# Designing an antibody Fv against a bacterial FeoA-like protein

The target was a bacterial ferrous iron transporter FeoA-like domain-containing protein.

Target sequence: MSHVHARPLSDLQPGEEAIVAQVLATGRIRHRLLEMGFIRGARLKVEKLAPMGDPMELVIKGYHLSLRREEGQCILVEGGGQ

Starting Fv and initial reference, each chain numbered sequentially: VH: QVQLQQSGPELVRPGASVKMSCKASGYTSTFGYIHWVKQRPGQALEWIGMIIRLVDYATLNQKFRGKATLNVDKSSNTAYMQLSSLTSEDSAVYYCARSYRGFLYWGQGTTLTVSS VL: DIQMTQSPASLSASVGETVTITCRASENVNKHLTWYQQKQGKSPQLLVYNANNLAEGVPSRFSGSGSGTQFSLKINSLQPEDFGGYFCQHRRYYPVTFGGGTKLEVK

Predicted complex (target, then binder):
Amino acid sequence: MSHVHARPLSDLQPGEEAIVAQVLATGRIRHRLLEMGFIRGARLKVEKLAPMGDPMELVIKGYHLSLRREEGQCILVEGGGQ
Amino acid sequence: QVQLQQSGPELVRPGASVKMSCKASGYTSTFGYIHWVKQRPGQALEWIGMIIRLVDYATLNQKFRGKATLNVDKSSNTAYMQLSSLTSEDSAVYYCARSYRGFLYWGQGTTLTVSS
Amino acid sequence: DIQMTQSPASLSASVGETVTITCRASENVNKHLTWYQQKQGKSPQLLVYNANNLAEGVPSRFSGSGSGTQFSLKINSLQPEDFGGYFCQHRRYYPVTFGGGTKLEVK
Repeated sequence: MSHVHARPLSDLQPGEEAIVAQVLATGRIRHRLLEMGFIRGARLKVEKLAPMGDPMELVIKGYHLSLRREEGQCILVEGGGQ
Repeated sequence: QVQLQQSGPELVRPGASVKMSCKASGYTSTFGYIHWVKQRPGQALEWIGMIIRLVDYATLNQKFRGKATLNVDKSSNTAYMQLSSLTSEDSAVYYCARSYRGFLYWGQGTTLTVSS
Repeated sequence: DIQMTQSPASLSASVGETVTITCRASENVNKHLTWYQQKQGKSPQLLVYNANNLAEGVPSRFSGSGSGTQFSLKINSLQPEDFGGYFCQHRRYYPVTFGGGTKLEVK
């Protein structure tokens, strides 16, 4: 029986909502992601993908930001929408 | 374009272990993450798990915990899967795949035969 | 885990016919449904992602539809190269799971 539904943020599609479960990156990248609001429990919504799928545009903690696909691979999320 | 080259076929005895590889070429500065899939004739494909190269993070289908171990060698851009305590139920074609809007890039498959 | 039930398991059709393959999920997967084609002895190839988007290079005679728990792949005006295996996959949650497949054979 599966215990974990978490998957990389880069897997989400426009319109999906999720909750940050874990930031896998270390060092400077981790600090940057945490400063942008990617902390455990933060709610986010993916709004758009650029035509090539990179970057992703999303809303987190009430503000909009663009996130590189590579950065999104470093963020696990769970609780995708219904 | 991205290509995934898998290691060759394996013939092994029950109880042994095997390690197979999936090397990406034609890549950018990042490899992305690699999924592993098992295919047996007459059965649905089974997702084994995935590994994220950039942060060396792996997660497995609970069905394969204790059976499969996923690793990556960042320097060679190669993902590995080890299968342990082999039985005839492990005989299958194993694929690696890279996800991008679905499993877009697939390796050619590694055939594993476990014979007594 | 989400179970994917695919039907029919096999299907015989002639070139020029239109066929439909269905996939049912045991719980809501929104539009996180993918379709693949697999020729015998070959790796799978992506046909449709997010239920209804054609992958690059896939002919327009293929179309996907559905959301939630019921999905369809339709192939209009079958061509000789369309015979082979087809299967669906949900990608809503890990573990991702696959339908049992459909073998499309020439009549």

All structures, and the binding outcomes judged from them, were computed rather than measured.

## Design 1

Introducing heavy-chain G32D/I52T and light-chain N50Y greatly decreased predicted affinity. In the reference, heavy-chain G32 and I52 had grazed target Q73, and light-chain N50 had hydrogen-bonded to target Q13. The variant could not be placed reliably, leaving the cause unresolved.

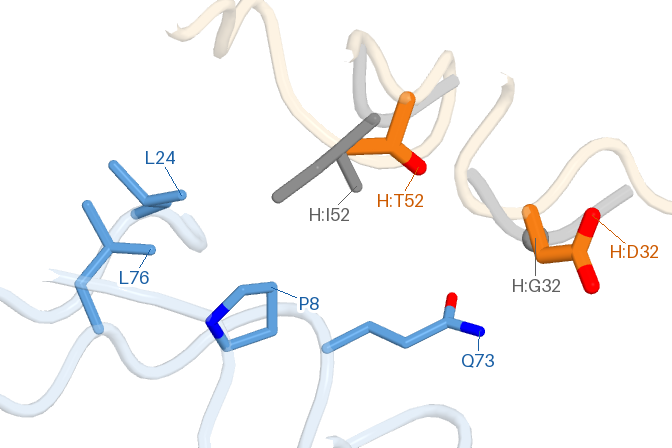
Heavy-chain G32D/I52T on the reference pose near target P8, L24 and Q73, with old side chains gray, new ones orange and target residues blue. Dashes in these pictures mark polar contacts in a single prediction; only those that persist from model to model count as bonds in the text.

## Design 2

Following heavy-chain T30V/I52P and light-chain Y93A, modelled binding was sharply reduced. Heavy-chain T30 had rested against target E70, and light-chain Y93 against target H5. Alanine removed an aromatic ring and proline could have distorted CDR-H2, but no dependable pose emerged to test either idea.

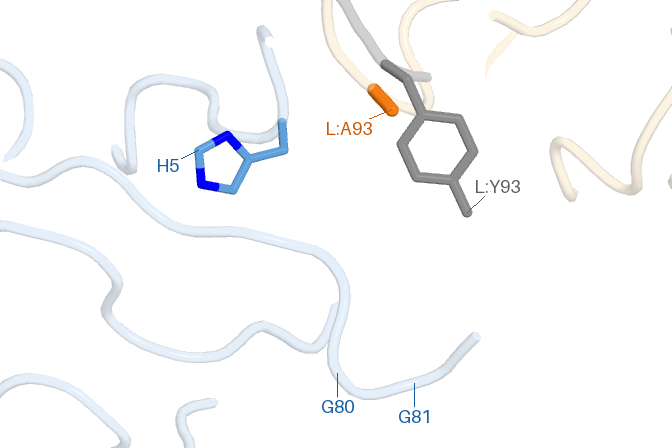
Light-chain Y93A near target H5, G80 and G81.

## Design 3

The variant with heavy-chain R101H and light-chain N50T/Y94W was predicted to bind about as well as the reference. Heavy-chain H101 reached target L49, G53, M56 and R69, whereas arginine had only brushed G53. The light-chain swaps, however, lost hydrogen bonds to target Q13 and D11. Gains and losses may have cancelled, and the reference stood.

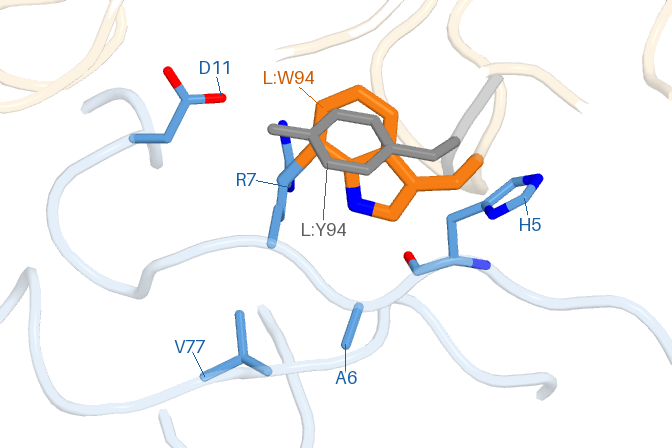
Light-chain Y94W near target R7 and D11, with the old binder laid onto the new pose.

## Design 4

Introducing heavy-chain Y33L/I52S and light-chain N30S greatly lowered expected affinity. Heavy-chain Y33 had lain against target P8, D11 and Q73, hydrogen-bonding to D11, which a leucine side chain cannot do. With three swaps and no trustworthy pose, that explanation remained tentative.

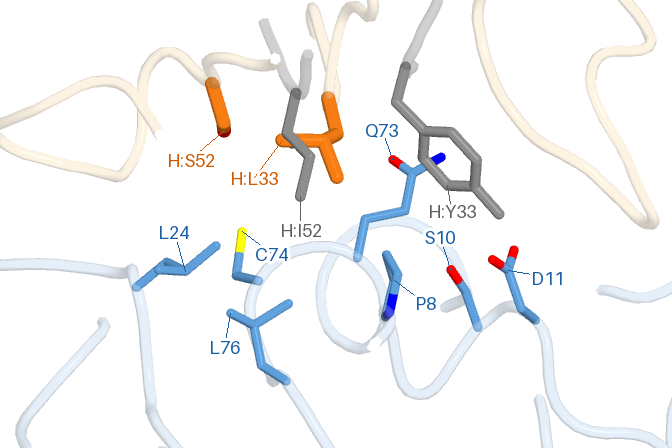
Heavy-chain Y33L/I52S near target P8, D11, L24 and Q73.

## Design 5

Following heavy-chain I52H/S99R and light-chain H32Y, predicted binding fell steeply. Light-chain H32 had hydrogen-bonded to target E16, while heavy-chain S99 had skimmed target D11. Arginine might have paired with that aspartate, but the complex was too uncertain to interpret.

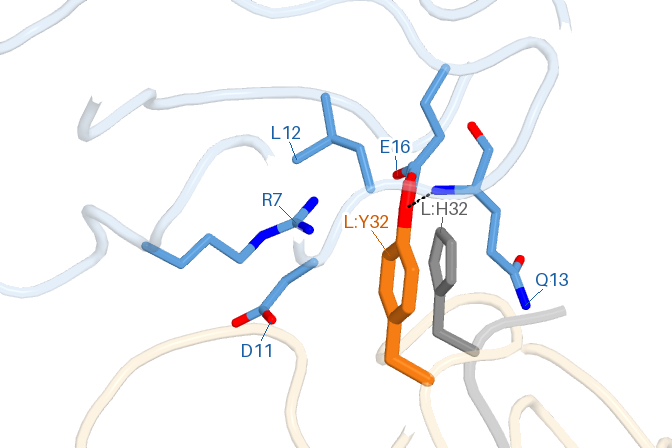
Light-chain H32Y near target R7, Q13 and E16.

## Design 6

The light-chain R91S variant was predicted to bind better and became the reference. Arginine had formed a salt bridge with target D11, whereas serine merely grazed target R7. The contacts did not explain the gain, though a bulky cation may have been costly to accommodate there.

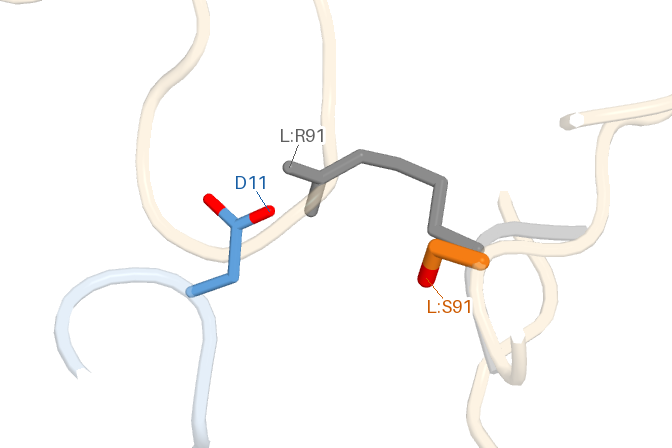
Light-chain R91S and target D11.

## Design 7

Introducing heavy-chain I52W/Y57N/T59P decreased computed affinity. The tryptophan pressed against target E70, Q73 and C74, but the asparagine gave up tyrosine's packing on target L24 and L76. Heavy-chain Y33 also lost its hydrogen bonds to target S10 and D11. These losses apparently outweighed the new contacts.

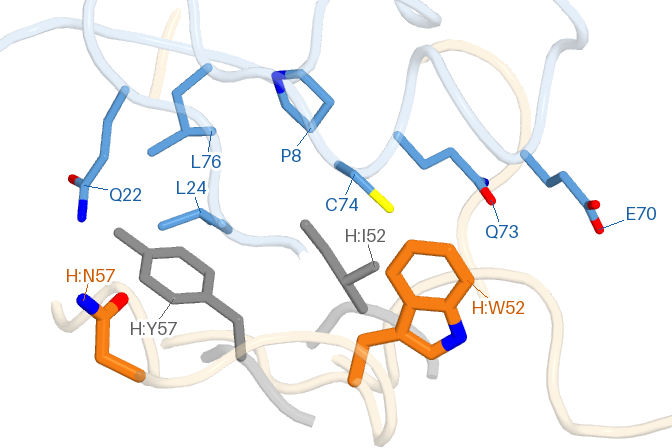
Heavy-chain I52W/Y57N near target L24, Q73, C74 and L76.

## Design 8

Following heavy-chain G32K/F103S and light-chain N50I, modelled binding was much weaker, with no convincing pose. Lysine added bulk beside target Q73, and isoleucine could not reproduce light-chain N50's hydrogen bond to target Q13. Heavy-chain F103 had made no lasting target contact but may have supported its loop.

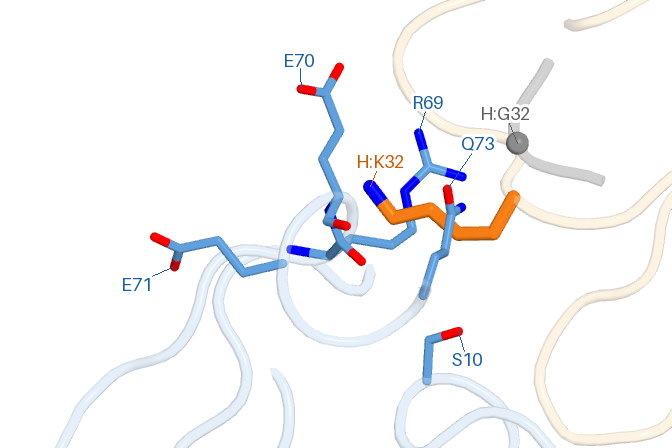
Heavy-chain G32K on the reference pose near target R69, E70 and Q73.

## Design 9

The heavy-chain S99F variant was expected to bind less well. The new ring lay against target D11, but heavy-chain Y33 lost its packing on target P8 and its hydrogen bond to S10. The two aromatic side chains may have competed for space.

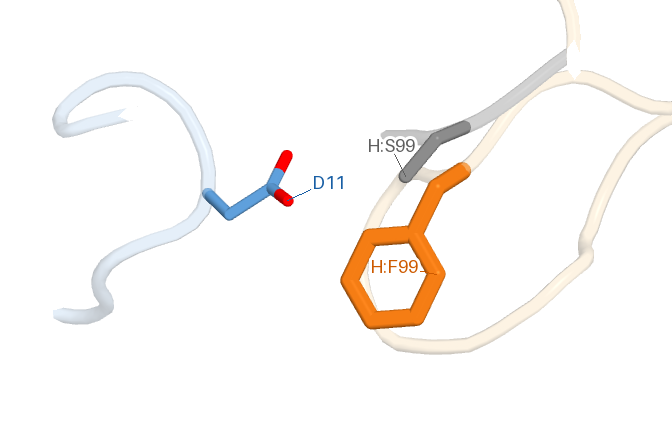
Heavy-chain S99F and target D11.

## Design 10

Introducing heavy-chain Y100G and light-chain H32N/A55F increased predicted affinity, giving a new reference. The tyrosine had only brushed target M52 and G53. Light-chain N32 kept the hydrogen bond to target E16 with less bulk, and light-chain F55 made no persistent contact. Heavy-chain T30 and F31 newly engaged target Q73, and F31 also R69. Smaller side chains may have let CDR-H1 settle closer, although no swap was tested alone.

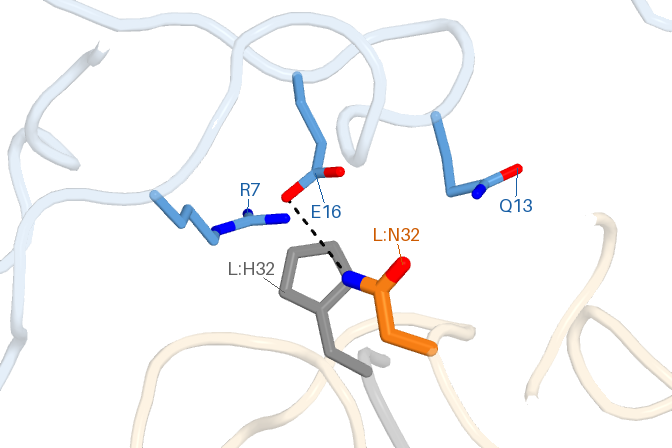
Light-chain H32N near target R7, Q13 and E16.

## Design 11

Following heavy-chain Y33N/G100Y and light-chain N32H, computed binding was reduced. Two swaps restored earlier residues, while heavy-chain N33 lost tyrosine's hydrogen bonds to target S10 and D11. The pose shifted, and the recently gained CDR-H1 contacts with target R69 and Q73 disappeared. Either the reversions or the asparagine could have been responsible.

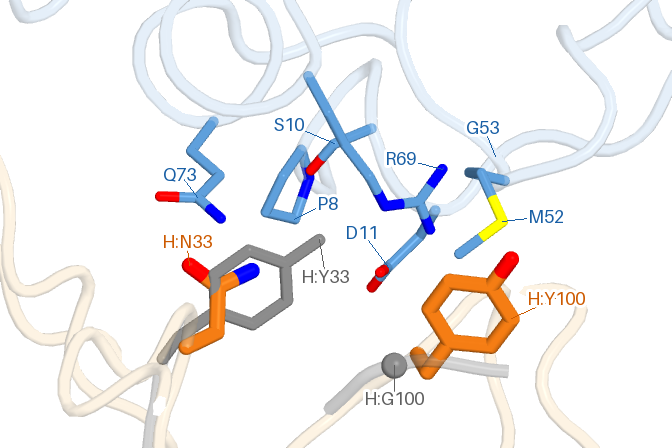
Heavy-chain Y33N/G100Y near target S10, D11, M52 and R69.

## Design 12

The heavy-chain G32L variant was predicted to bind more weakly. The glycine backbone had hydrogen-bonded to target Q73. Leucine hardly reached that residue, and heavy-chain F31 lost its packing there too. Together with the aspartate and lysine variants, this suggested little room for a side chain.

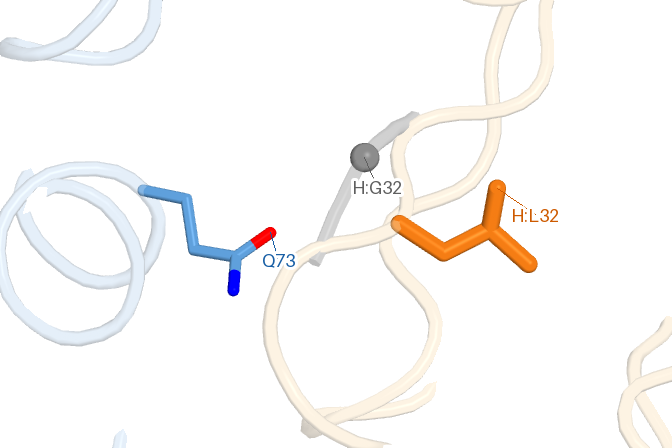
Heavy-chain G32L and target Q73.

## Design 13

Introducing heavy-chain Y33T/S99F/L104D raised modelled affinity, and this design became the reference. Threonine retained packing on target P8 and a hydrogen bond to D11. Phenylalanine lay against target D11 and Q13, its backbone bonding to R69, while the aspartate made no stable contact. Heavy-chain V2 and T30 gained packing on target M52, although some CDR-H1 contacts with R69 and Q73 were lost. S99F alone had been unfavorable, so threonine plausibly made room for the ring, but a contribution from L104D could not be excluded.

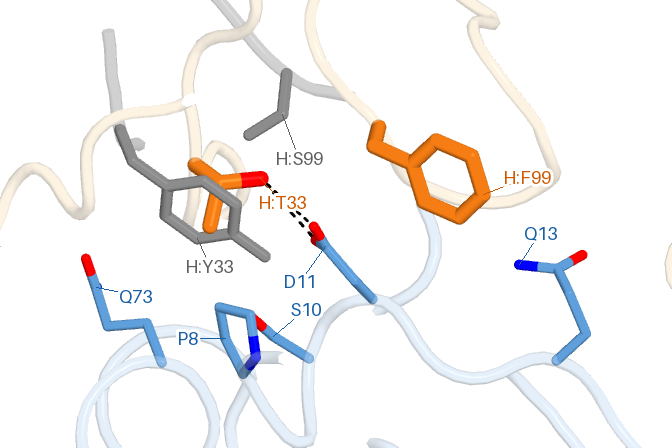
Heavy-chain Y33T/S99F near target P8, D11, Q13 and Q73.

## Design 14

Following heavy-chain I52Q, predicted binding was greatly reduced. Isoleucine had packed against target P8 and Q73, whereas glutamine kept only P8. Heavy-chain V2 and T30 also let go of target M52. A compact, branched hydrophobic residue seemed to seat this region, consistent with the poorer predictions for every design that replaced it.

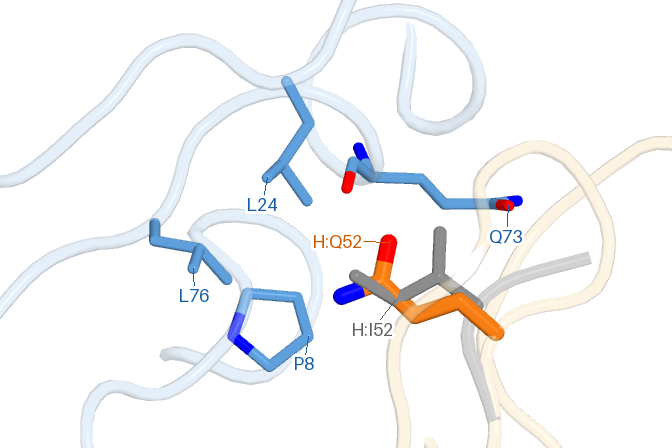
Heavy-chain I52Q near target P8, L24, Q73 and L76.

## Design 15

The heavy-chain S29T/V55I/F99S variant was expected to bind far less well. Threonine changed little, and isoleucine added contact with target C74. Serine hydrogen-bonded to target D11 but surrendered phenylalanine's contacts with Q13 and R69, and packing on target M52 by heavy-chain V2 and T30 vanished. Losing the ring was the likeliest cause, though it was not isolated.

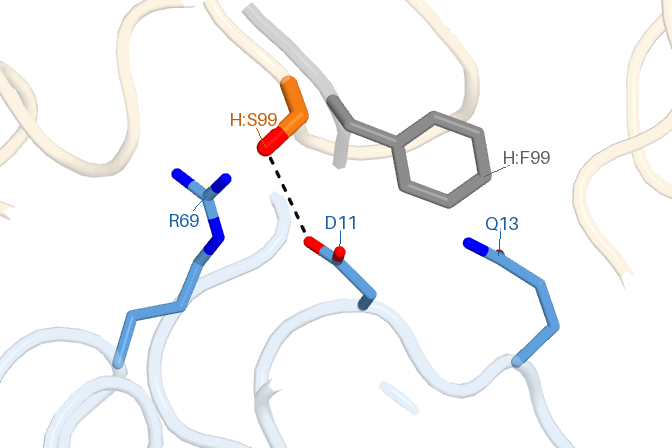
Heavy-chain F99S near target D11, Q13 and R69.

## What the predictions favor

Design 13 was the best overall, carrying heavy-chain Y33T/S99F/Y100G/L104D and light-chain H32N/A55F/R91S. It was predicted to bind far better than the starting Fv, with moderate confidence in its interface.

Final sequence: VH: QVQLQQSGPELVRPGASVKMSCKASGYTSTFGTIHWVKQRPGQALEWIGMIIRLVDYATLNQKFRGKATLNVDKSSNTAYMQLSSLTSEDSAVYYCARFGRGFDYWGQGTTLTVSS VL: DIQMTQSPASLSASVGETVTITCRASENVNKNLTWYQQKQGKSPQLLVYNANNLFEGVPSRFSGSGSGTQFSLKINSLQPEDFGGYFCQHSRYYPVTFGGGTKLEVK

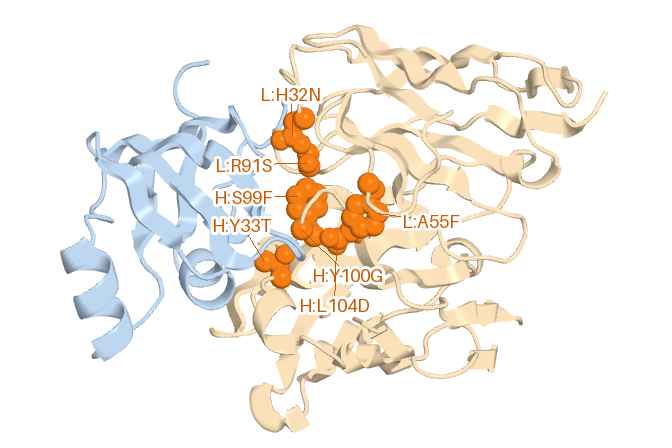
The final complex, with the target pale blue, the binder pale orange and side chains differing from the start as orange spheres.

The predictions favored neutral hydrogen-bonding partners for the target's acidic residues: heavy-chain T33 and H35 and light-chain Y94 at D11, and light-chain N32 at E16. Hydrophobic heavy-chain side chains supplied packing, with M50 and I52 on target P8, V55 and Y57 on L24, and V2 and Y105 on M52. Backbone hydrogen bonds held target R7, R69 and Q73.

Space appeared equally important. The preferred combination had glycine at heavy-chain 32 and 100, serine at light-chain 91, and phenylalanine at heavy-chain 99 paired with threonine at 33. The models argued against replacing heavy-chain I52 or G32, combining heavy-chain F99 with Y33, or keeping light-chain R91 simply for its salt bridge.